# Reading a minibinder's interface with YbeY

The starting design is a 64-residue minibinder with three helices, modelled against the endoribonuclease YbeY from Hippea. Its second helix lies across the target's β-sheet, its third sits alongside, and its C-terminal tail runs along a target strand. Every structure and outcome here is computed, so a change in binding is a prediction and never a measurement.

Target: MNLTVIVKKPKEFIDQTTIESFVEFLFKKSGENSEKELNIVLVDDDEITKLNEQFKNRKGPTNVLSFYGYDGDILGDIAISSDTIEREALEKKENAKEYLLFIIAHGFLHLVGYTHETMDKFDEMMKKQKELVDEFLKEGVVNG

Starting binder: MRRVRLANLSEEVLAVLRQYPSAVYEFLKRAVSRKSLEEGPSDDELIEYALRYVEFMRRNAVGS

Predicted starting complex, target first:
């Protein structure tokens, strides 16, 4: 597996070993070549806000940005705000560690070609994300 | 095998990189490593690559 994870904004719920195991699971379930390069960076709200403004022309923070369109050896790059994950998990009354996996799945699914330009596509993607997280947790690799 | 040596960047290159969030630097560092592991790029090559890389990112970003 050709994965790089860089945690620039650490939080208690962020465990790099769990992230690596979950991404390995995502490659397996998607059928994507696990030797494709994937980069994940976990940043603060200030960083993700700058990325969101510069690259999406949107104001404020977001939970995840994915960068696709590379040659066949590169799956893509994913930037996630640790601060936004923590805040959204609290608002939704969800476990932050599990919510992080849900958001990683969202970024990964975009890189493999999922879209959500319609309500039906959005619902399908969200359902797929939850199924992937639930299946991973059932296999007992979280907190290994 | 020689990895990209971004730690000794010239002030000209650093001035370009400072315009962008540090996550861009992390992605760029990996992208440069993919192009040449045996020799480092010149400052001009790195600047040109960085500017094209940022434009590529702008065209190919997707959010939640």

In the middle of the interface, binder Phe27 rests against target Asn39, Val41, Phe67, Asp77 and Ala79, while binder Val24, Val54, Met57, Arg58 and Ala61 gather around target Phe55. Mutations always refer to the binder, and each trial is compared with its parent, the best design so far.

## Helix 2 and the target's Tyr68 loop

Trial 1 evaluates R30T+N60W+V62T, and the predicted effect on binding is unfavorable. In the parent, binder Arg30 hydrogen-bonds to target Thr4 and Asn39 and forms a salt bridge with Glu37. Binder Asn60 and Val62 pair backbones with target Tyr68 and Ser66. Threonine probably lacks arginine's reach, but the variant cannot be placed reliably, and any of the mutations could be responsible.

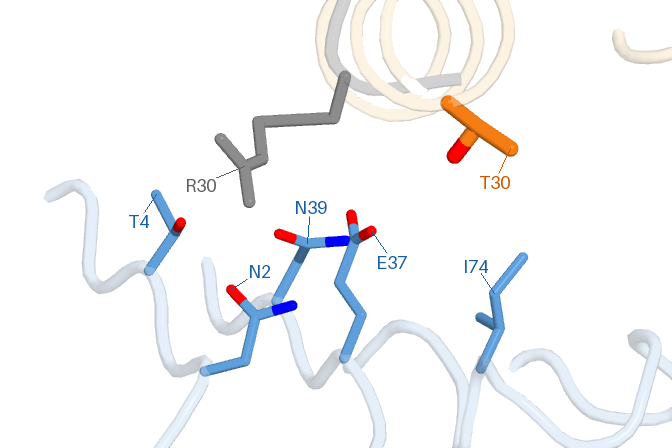
R30T laid onto the parent's pose, with the old side chain gray, the new one orange and target residues, including Thr4, Glu37 and Asn39, blue. In every panel, a dashed line is a polar contact in that particular model; the description keeps to bonds found in a majority of the models.

In trial 2, I'd call P21A a predicted loser for binding. Binder Pro21, just before helix 2, nestles against target Lys50, Leu51 and Gln54, and the alanine variant has no dependable pose. Proline's ring offers both nonpolar surface and a restrained backbone, and losing either could matter.

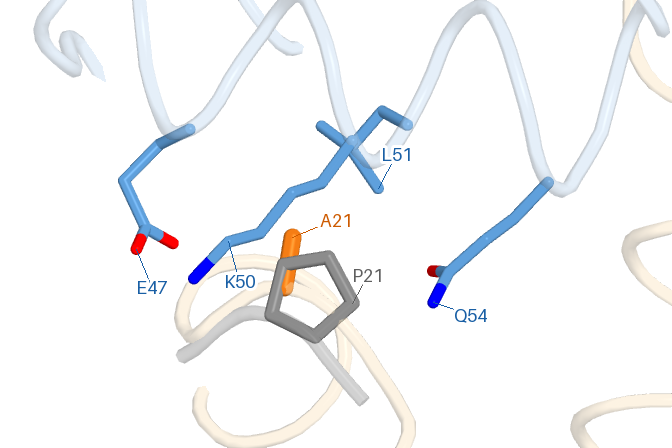
P21A beside target Glu47, Lys50, Leu51 and Gln54.

Computed for R2V+R34M+F56H in trial 3: tighter binding. On helix 3, binder His56 keeps phenylalanine's contact with target Gly69 and Tyr70 and adds hydrogen bonds to the backbone of Tyr68, Gly69 and Tyr70. Binder Met34 gives up arginine's salt bridge to target Glu37, and binder position 2 has no lasting contact either way. A polar ring meeting exposed backbone is an attractive explanation, though it is not isolated here. This variant becomes the parent.

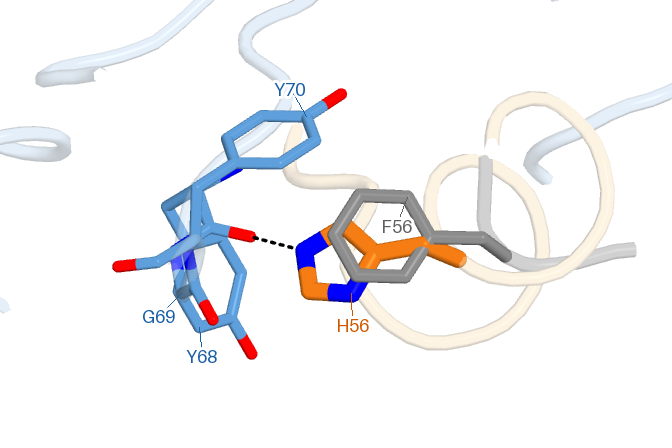
F56H beside target Tyr68, Gly69 and Tyr70.

When S22D is introduced into the parent in trial 4, predicted binding declines. Binder Ser22, at the start of helix 2, hydrogen-bonds to target Lys8. Aspartate makes that a salt bridge, but it also brings negative charge close to target Glu47, and binder Glu26 loses its own bridge to the lysine. The apparent result is one ion pair traded for another, with repulsion added.

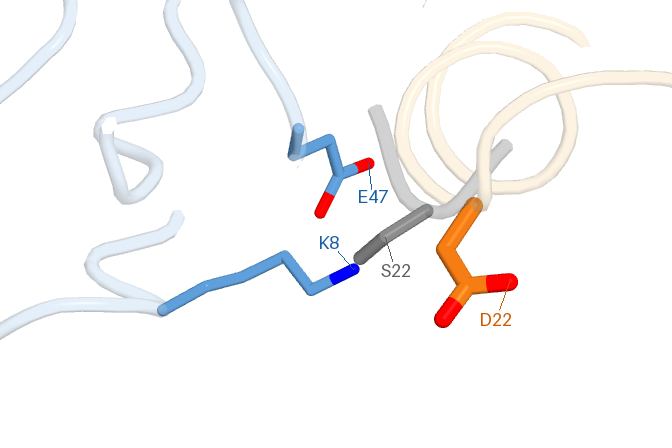
S22D with target Lys8 and Glu47.

When trial 5 introduces L37R+H56F+N60H, the modelled complex is far weaker. No reliable pose emerges. Phenylalanine cannot make the side-chain hydrogen bonds of binder His56, which is one likely cost. In the parent, binder Asn60 lies along target Tyr68, while binder Leu37 has no persistent contact.

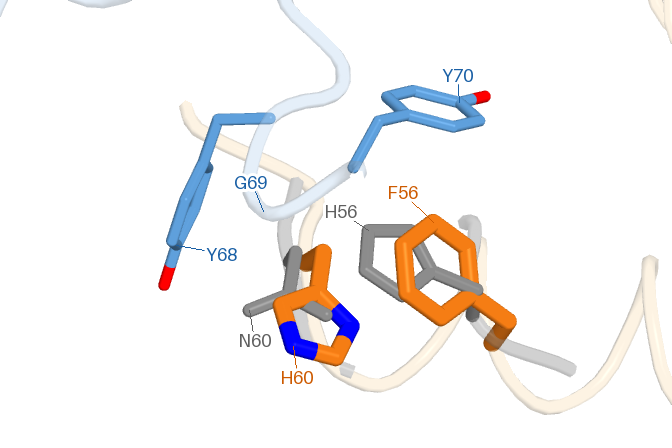
H56F and N60H near target Tyr68, Gly69 and Tyr70.

Trial 6 evaluates M34R+H56F+N60H, and the computed call is unfavorable. Binder Arg34 regains its bridge to target Glu37, and binder His60 preserves the backbone pairing with target Tyr68. Binder Phe56 still touches the target loop but has no hydrogen bonds to it. That fits a preference for histidine at 56, although binder Ala23 also loses its backbone bond to target Glu47.

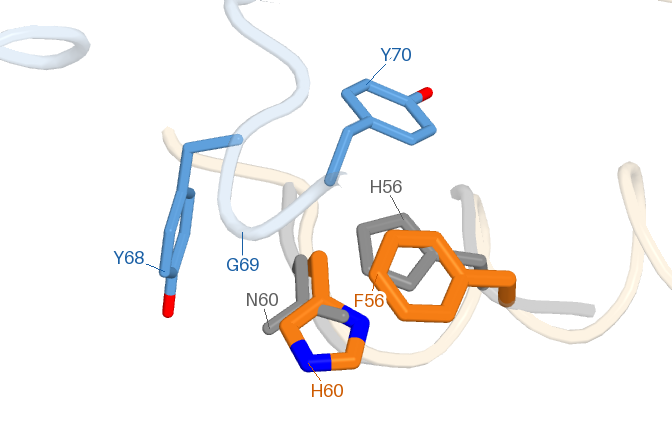
H56F and N60H with the target's Tyr68, Gly69 and Tyr70.

## The target's Phe55 patch and the binder's termini

In trial 7, I'd call M57Q a heavy loser for predicted binding. Binder Met57 lies against target Phe55 and Phe67, and with glutamine the binder cannot be docked with confidence. The side chains are similar in length, so I suspect polarity: an amide is costly to bury against aromatic rings without a good hydrogen-bond partner.

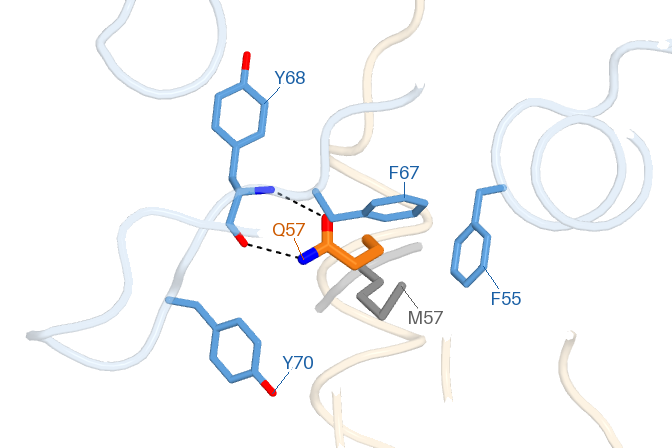
M57Q among target Phe55, Phe67, Tyr68 and Tyr70.

Computed for V2R in trial 8: weaker binding. Neither residue holds a stable contact with the target. Elsewhere, among other shifts, binder His56 loses its bonds to the backbone of target Gly69 and Tyr70. Valine is preferred in this parent, but contacts at the mutated site don't explain why.

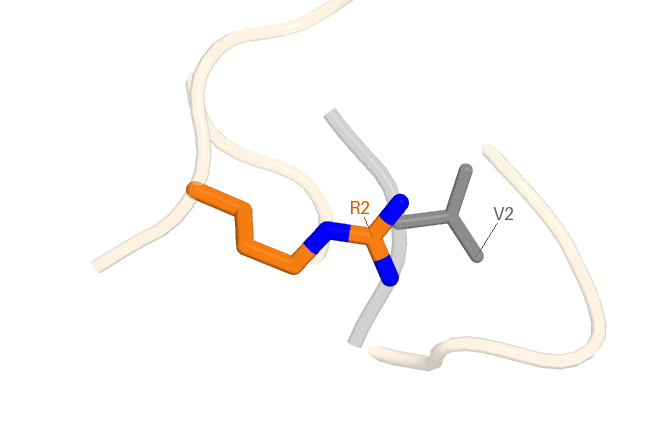
V2R, with the old binder laid onto the new pose and no target residue close enough to draw.

When A61W enters the parent in trial 9, predicted binding declines sharply. Binder Ala61 tucks against target Phe55, Lys56 and Phe67, and the variant has no trustworthy pose. An aromatic neighborhood can look inviting for tryptophan, but a space that suits a methyl group probably cannot take an indole.

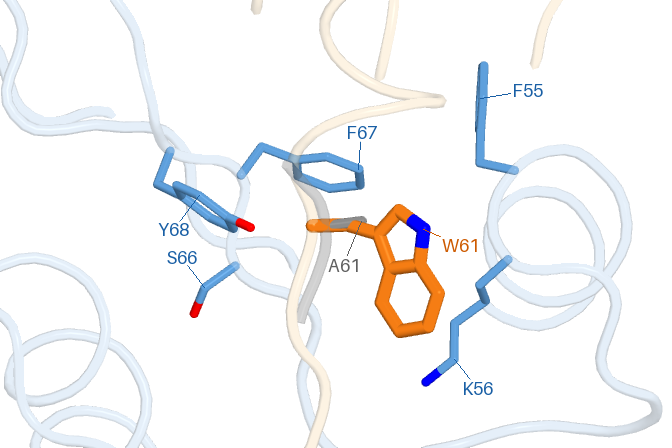
A61W beside target Phe55, Lys56 and Phe67.

When trial 10 introduces M1V+V2R+M34R, the modelled complex is tighter. The binder's previously unengaged N terminus now meets the target. Binder Val1 touches target Met1, Leu3 and Glu20, while binder Arg2 pairs backbones with target Met1 and forms a salt bridge with Glu35. Binder Arg34 restores the bridge to target Glu37.

V2R alone was unfavorable, so either its effect depends on its neighbors or the other mutations outweigh it. All three carry forward.

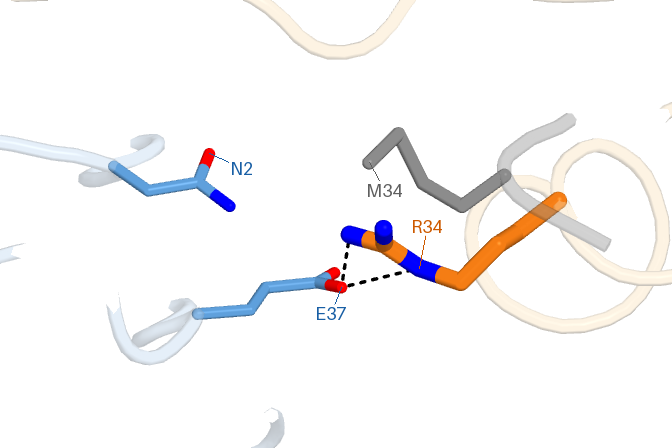
M34R with target Asn2 and Glu37.

## The tail and the binder's connecting loops

Trial 11 evaluates V24L+N60L+G63M, and the prediction is strongly unfavorable. In the parent, binder Val24 touches target Phe55, binder Asn60 pairs with target Tyr68, and the backbone of binder Gly63 bonds to target His106 and His110. Extra bulk at 24 or 63 could disturb that fit, but without a credible pose this remains a guess.

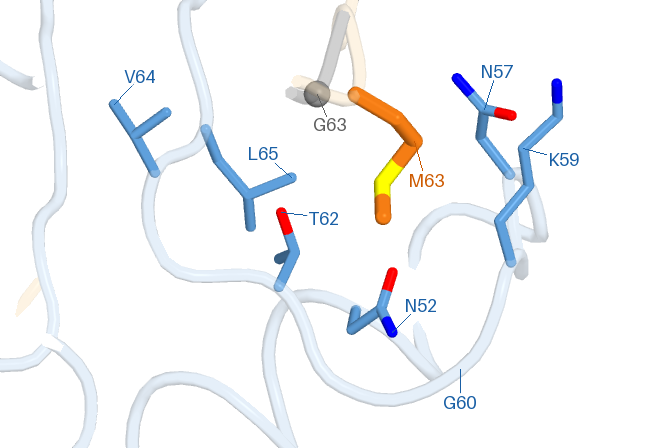
G63M with target residues including Asn52, Thr62, Val64 and Leu65.

In trial 12, I'd call P41W a big predicted winner. Position 41 is in the loop between binder helices 2 and 3, where neither proline nor tryptophan keeps contact with the target. The gains appear elsewhere: binder Arg2 adds backbone pairing with target Leu3, and binder Arg3 forms a salt bridge with target Glu20. The new loop may help position the N terminus, though local contacts don't explain the effect. This variant is the new parent.

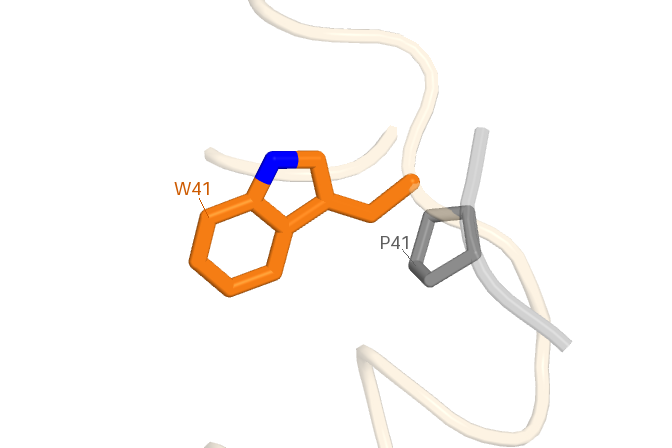
P41W, with no target residue near enough to be drawn.

Computed for S22W+N60L+S64L in trial 13: weaker binding. Binder Trp22 spreads over target Ile6, Lys8, Val41 and Val43 but loses serine's hydrogen bond to Lys8. Binder Leu64 exchanges hydrogen bonds with target Asn63 and His116 for contact with Asn63, His106 and Met126. Binder Leu60 keeps the backbone pairing. The added nonpolar surface apparently fails to repay the lost polar interactions.

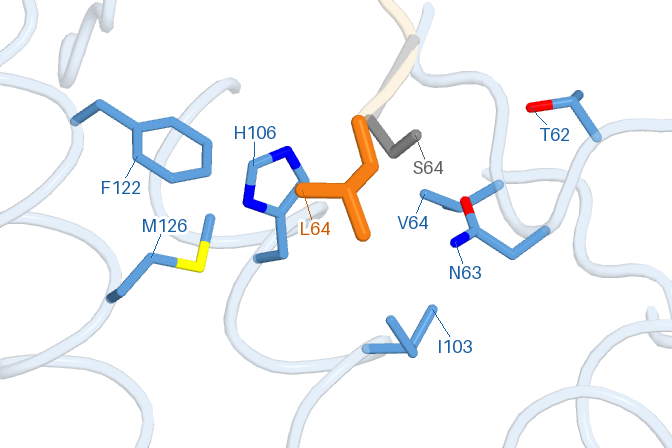
S64L near target Asn63, His106, Phe122 and Met126.

## The target's sheet and the binder's helical face

When P21S+F27T+S64T goes into the parent in trial 14, predicted binding declines steeply. Binder Phe27 covers target Asn39, Val41, Phe67 and Asp77, whereas threonine only grazes Asp77. Binder Ser21 retains little of proline's contact with target Leu51. Since binder Thr64 still hydrogen-bonds to target Asn63, I suspect the missing rings most, especially the central phenylalanine.

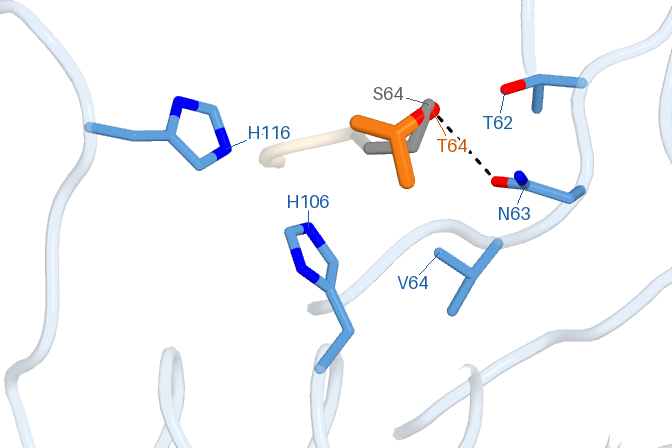
S64T near target Asn63, His106 and His116.

When trial 15 introduces R2E+F27H+R30P, the computed complex is far weaker. The variant has no convincing placement, so only the parent's contacts can guide us. Histidine makes binder position 27 more polar against target Val41 and Phe67. Proline removes the binder side chain that bonds to target Thr4 and may strain helix 2. Glutamate reverses the charge where the binder pairs with target Met1 and Leu3.

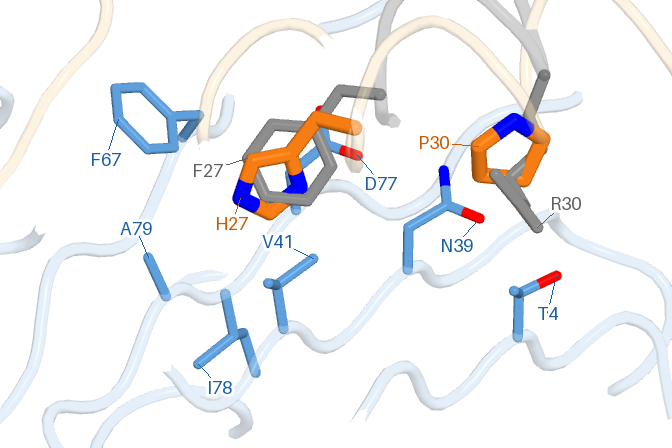
F27H and R30P with target Thr4, Asn39, Val41, Phe67 and Asp77.

Trial 16 evaluates R3A+M57E+N60R, and the predicted effect is very unfavorable. Binder Glu57 still reaches target Phe55 and Phe67, but it places a negative charge near target Asp77. Together with M57Q, this suggests the site needs a nonpolar residue. Binder Ala3 also loses the bridge to target Glu20, and binder Arg60 loses backbone pairing with target Tyr68, so the cost may be shared.

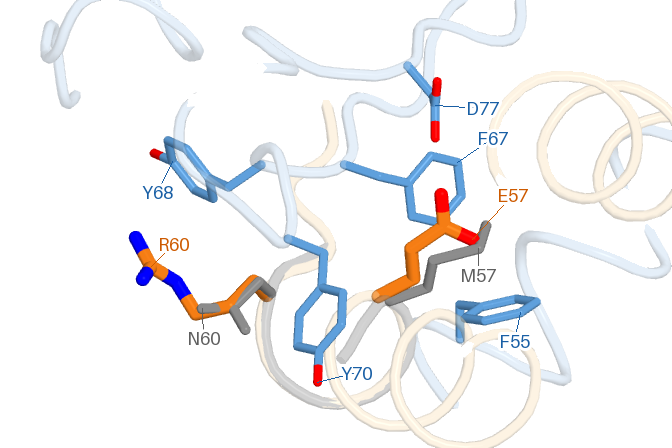
M57E and N60R among target Phe55, Phe67, Tyr68, Tyr70 and Asp77.

In trial 17, I'd call A15S+R30P+R52S a loser for modelled binding. Binder positions 15 and 52 make no sustained target contact before or after. Binder Pro30 loses arginine's hydrogen bond to target Thr4 and only brushes Glu37 and Asn39. The setback is smaller than in trial 15, hinting that R2E or F27H adds to the damage there.

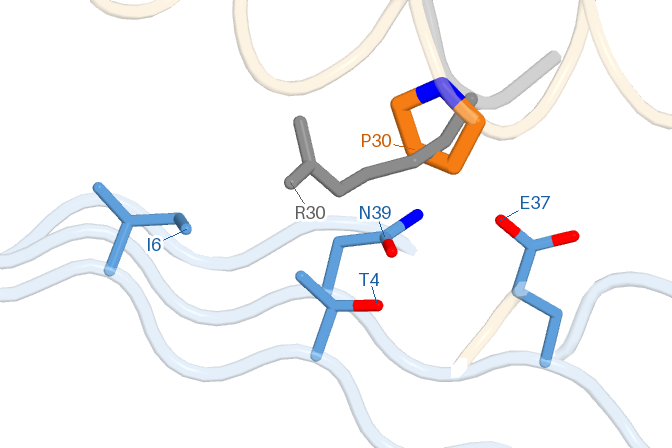
R30P beside target Thr4, Ile6, Glu37 and Asn39.

Computed for E26D+V54M+H56Y in trial 18: much weaker binding. Binder Asp26 keeps the salt bridge to target Lys8, and binder Met54 still meets target Phe55. Binder Tyr56 lies against the target's Tyr68 loop without histidine's hydrogen bonds, and binder Asn60 loses its backbone pairing there too. A poorer fit to this loop seems likely, though H56Y is not tested alone.

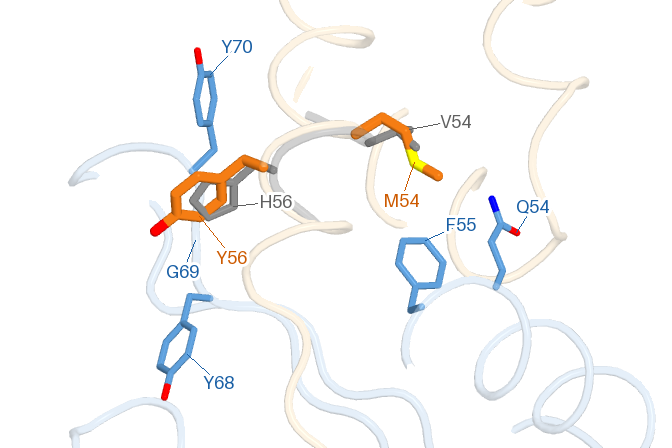
H56Y and V54M with target Gln54, Phe55, Tyr68, Gly69 and Tyr70.

When Y49L+Y53M+N60T is introduced into the parent in trial 19, predicted binding declines greatly. Binder Tyr53 touches target Tyr70 and Ile74 and hydrogen-bonds to Asp77, while methionine keeps only the Tyr70 contact. Binder position 49 moves from skimming target Ile74 to resting on Tyr70, and binder Thr60 still bonds to the backbone of target Tyr68. Losing binder Tyr53 is a plausible cause, but the binder's N terminus also sheds contacts with target Leu3 and Glu20.

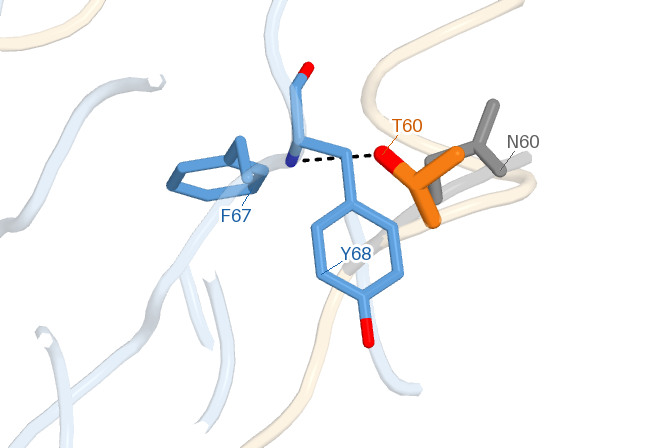
N60T beside target Phe67 and Tyr68.

## What this target wants from a binder

The best design is the trial 12 variant, which differs from the start by M1V+P41W+F56H and is predicted to bind far better.

Its sequence: VRRVRLANLSEEVLAVLRQYPSAVYEFLKRAVSRKSLEEGWSDDELIEYALRYVEHMRRNAVGS

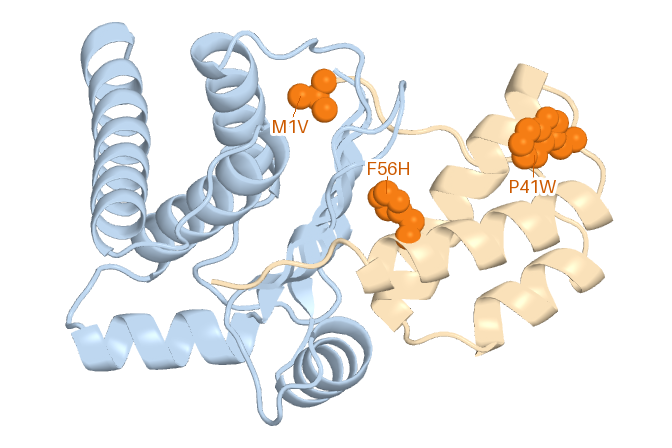
The whole final complex, with the target pale blue, the binder pale orange and side chains that differ from the start as orange spheres.

The predictions favor a closely fitted nonpolar center: binder Phe27 on the sheet, Met57 against the target's paired phenylalanines, a small Ala61 beside them, and Pro21 against target Leu51. Single mutations support binder positions 21, 57 and 61, while the case for 27 rests on combined changes.

Around that center, they favor polar groups with specific partners. On the binder these are a small neutral Ser22 and an acidic Glu26 at target Lys8, a long Arg30 reaching target Thr4, Tyr53 bonding to target Asp77, and His56 facing the backbone of the target's Tyr68 loop. Both binder ends pair with target backbone in the best design. Binder Trp41 is also strongly favored, apparently through an indirect effect.

The predictions argue against polar side chains at binder position 57, bulk at 61, negative charge near target Glu47 or Asp77, and proline within helix 2. They also discourage giving up well-placed hydrogen bonds simply to add hydrophobic surface.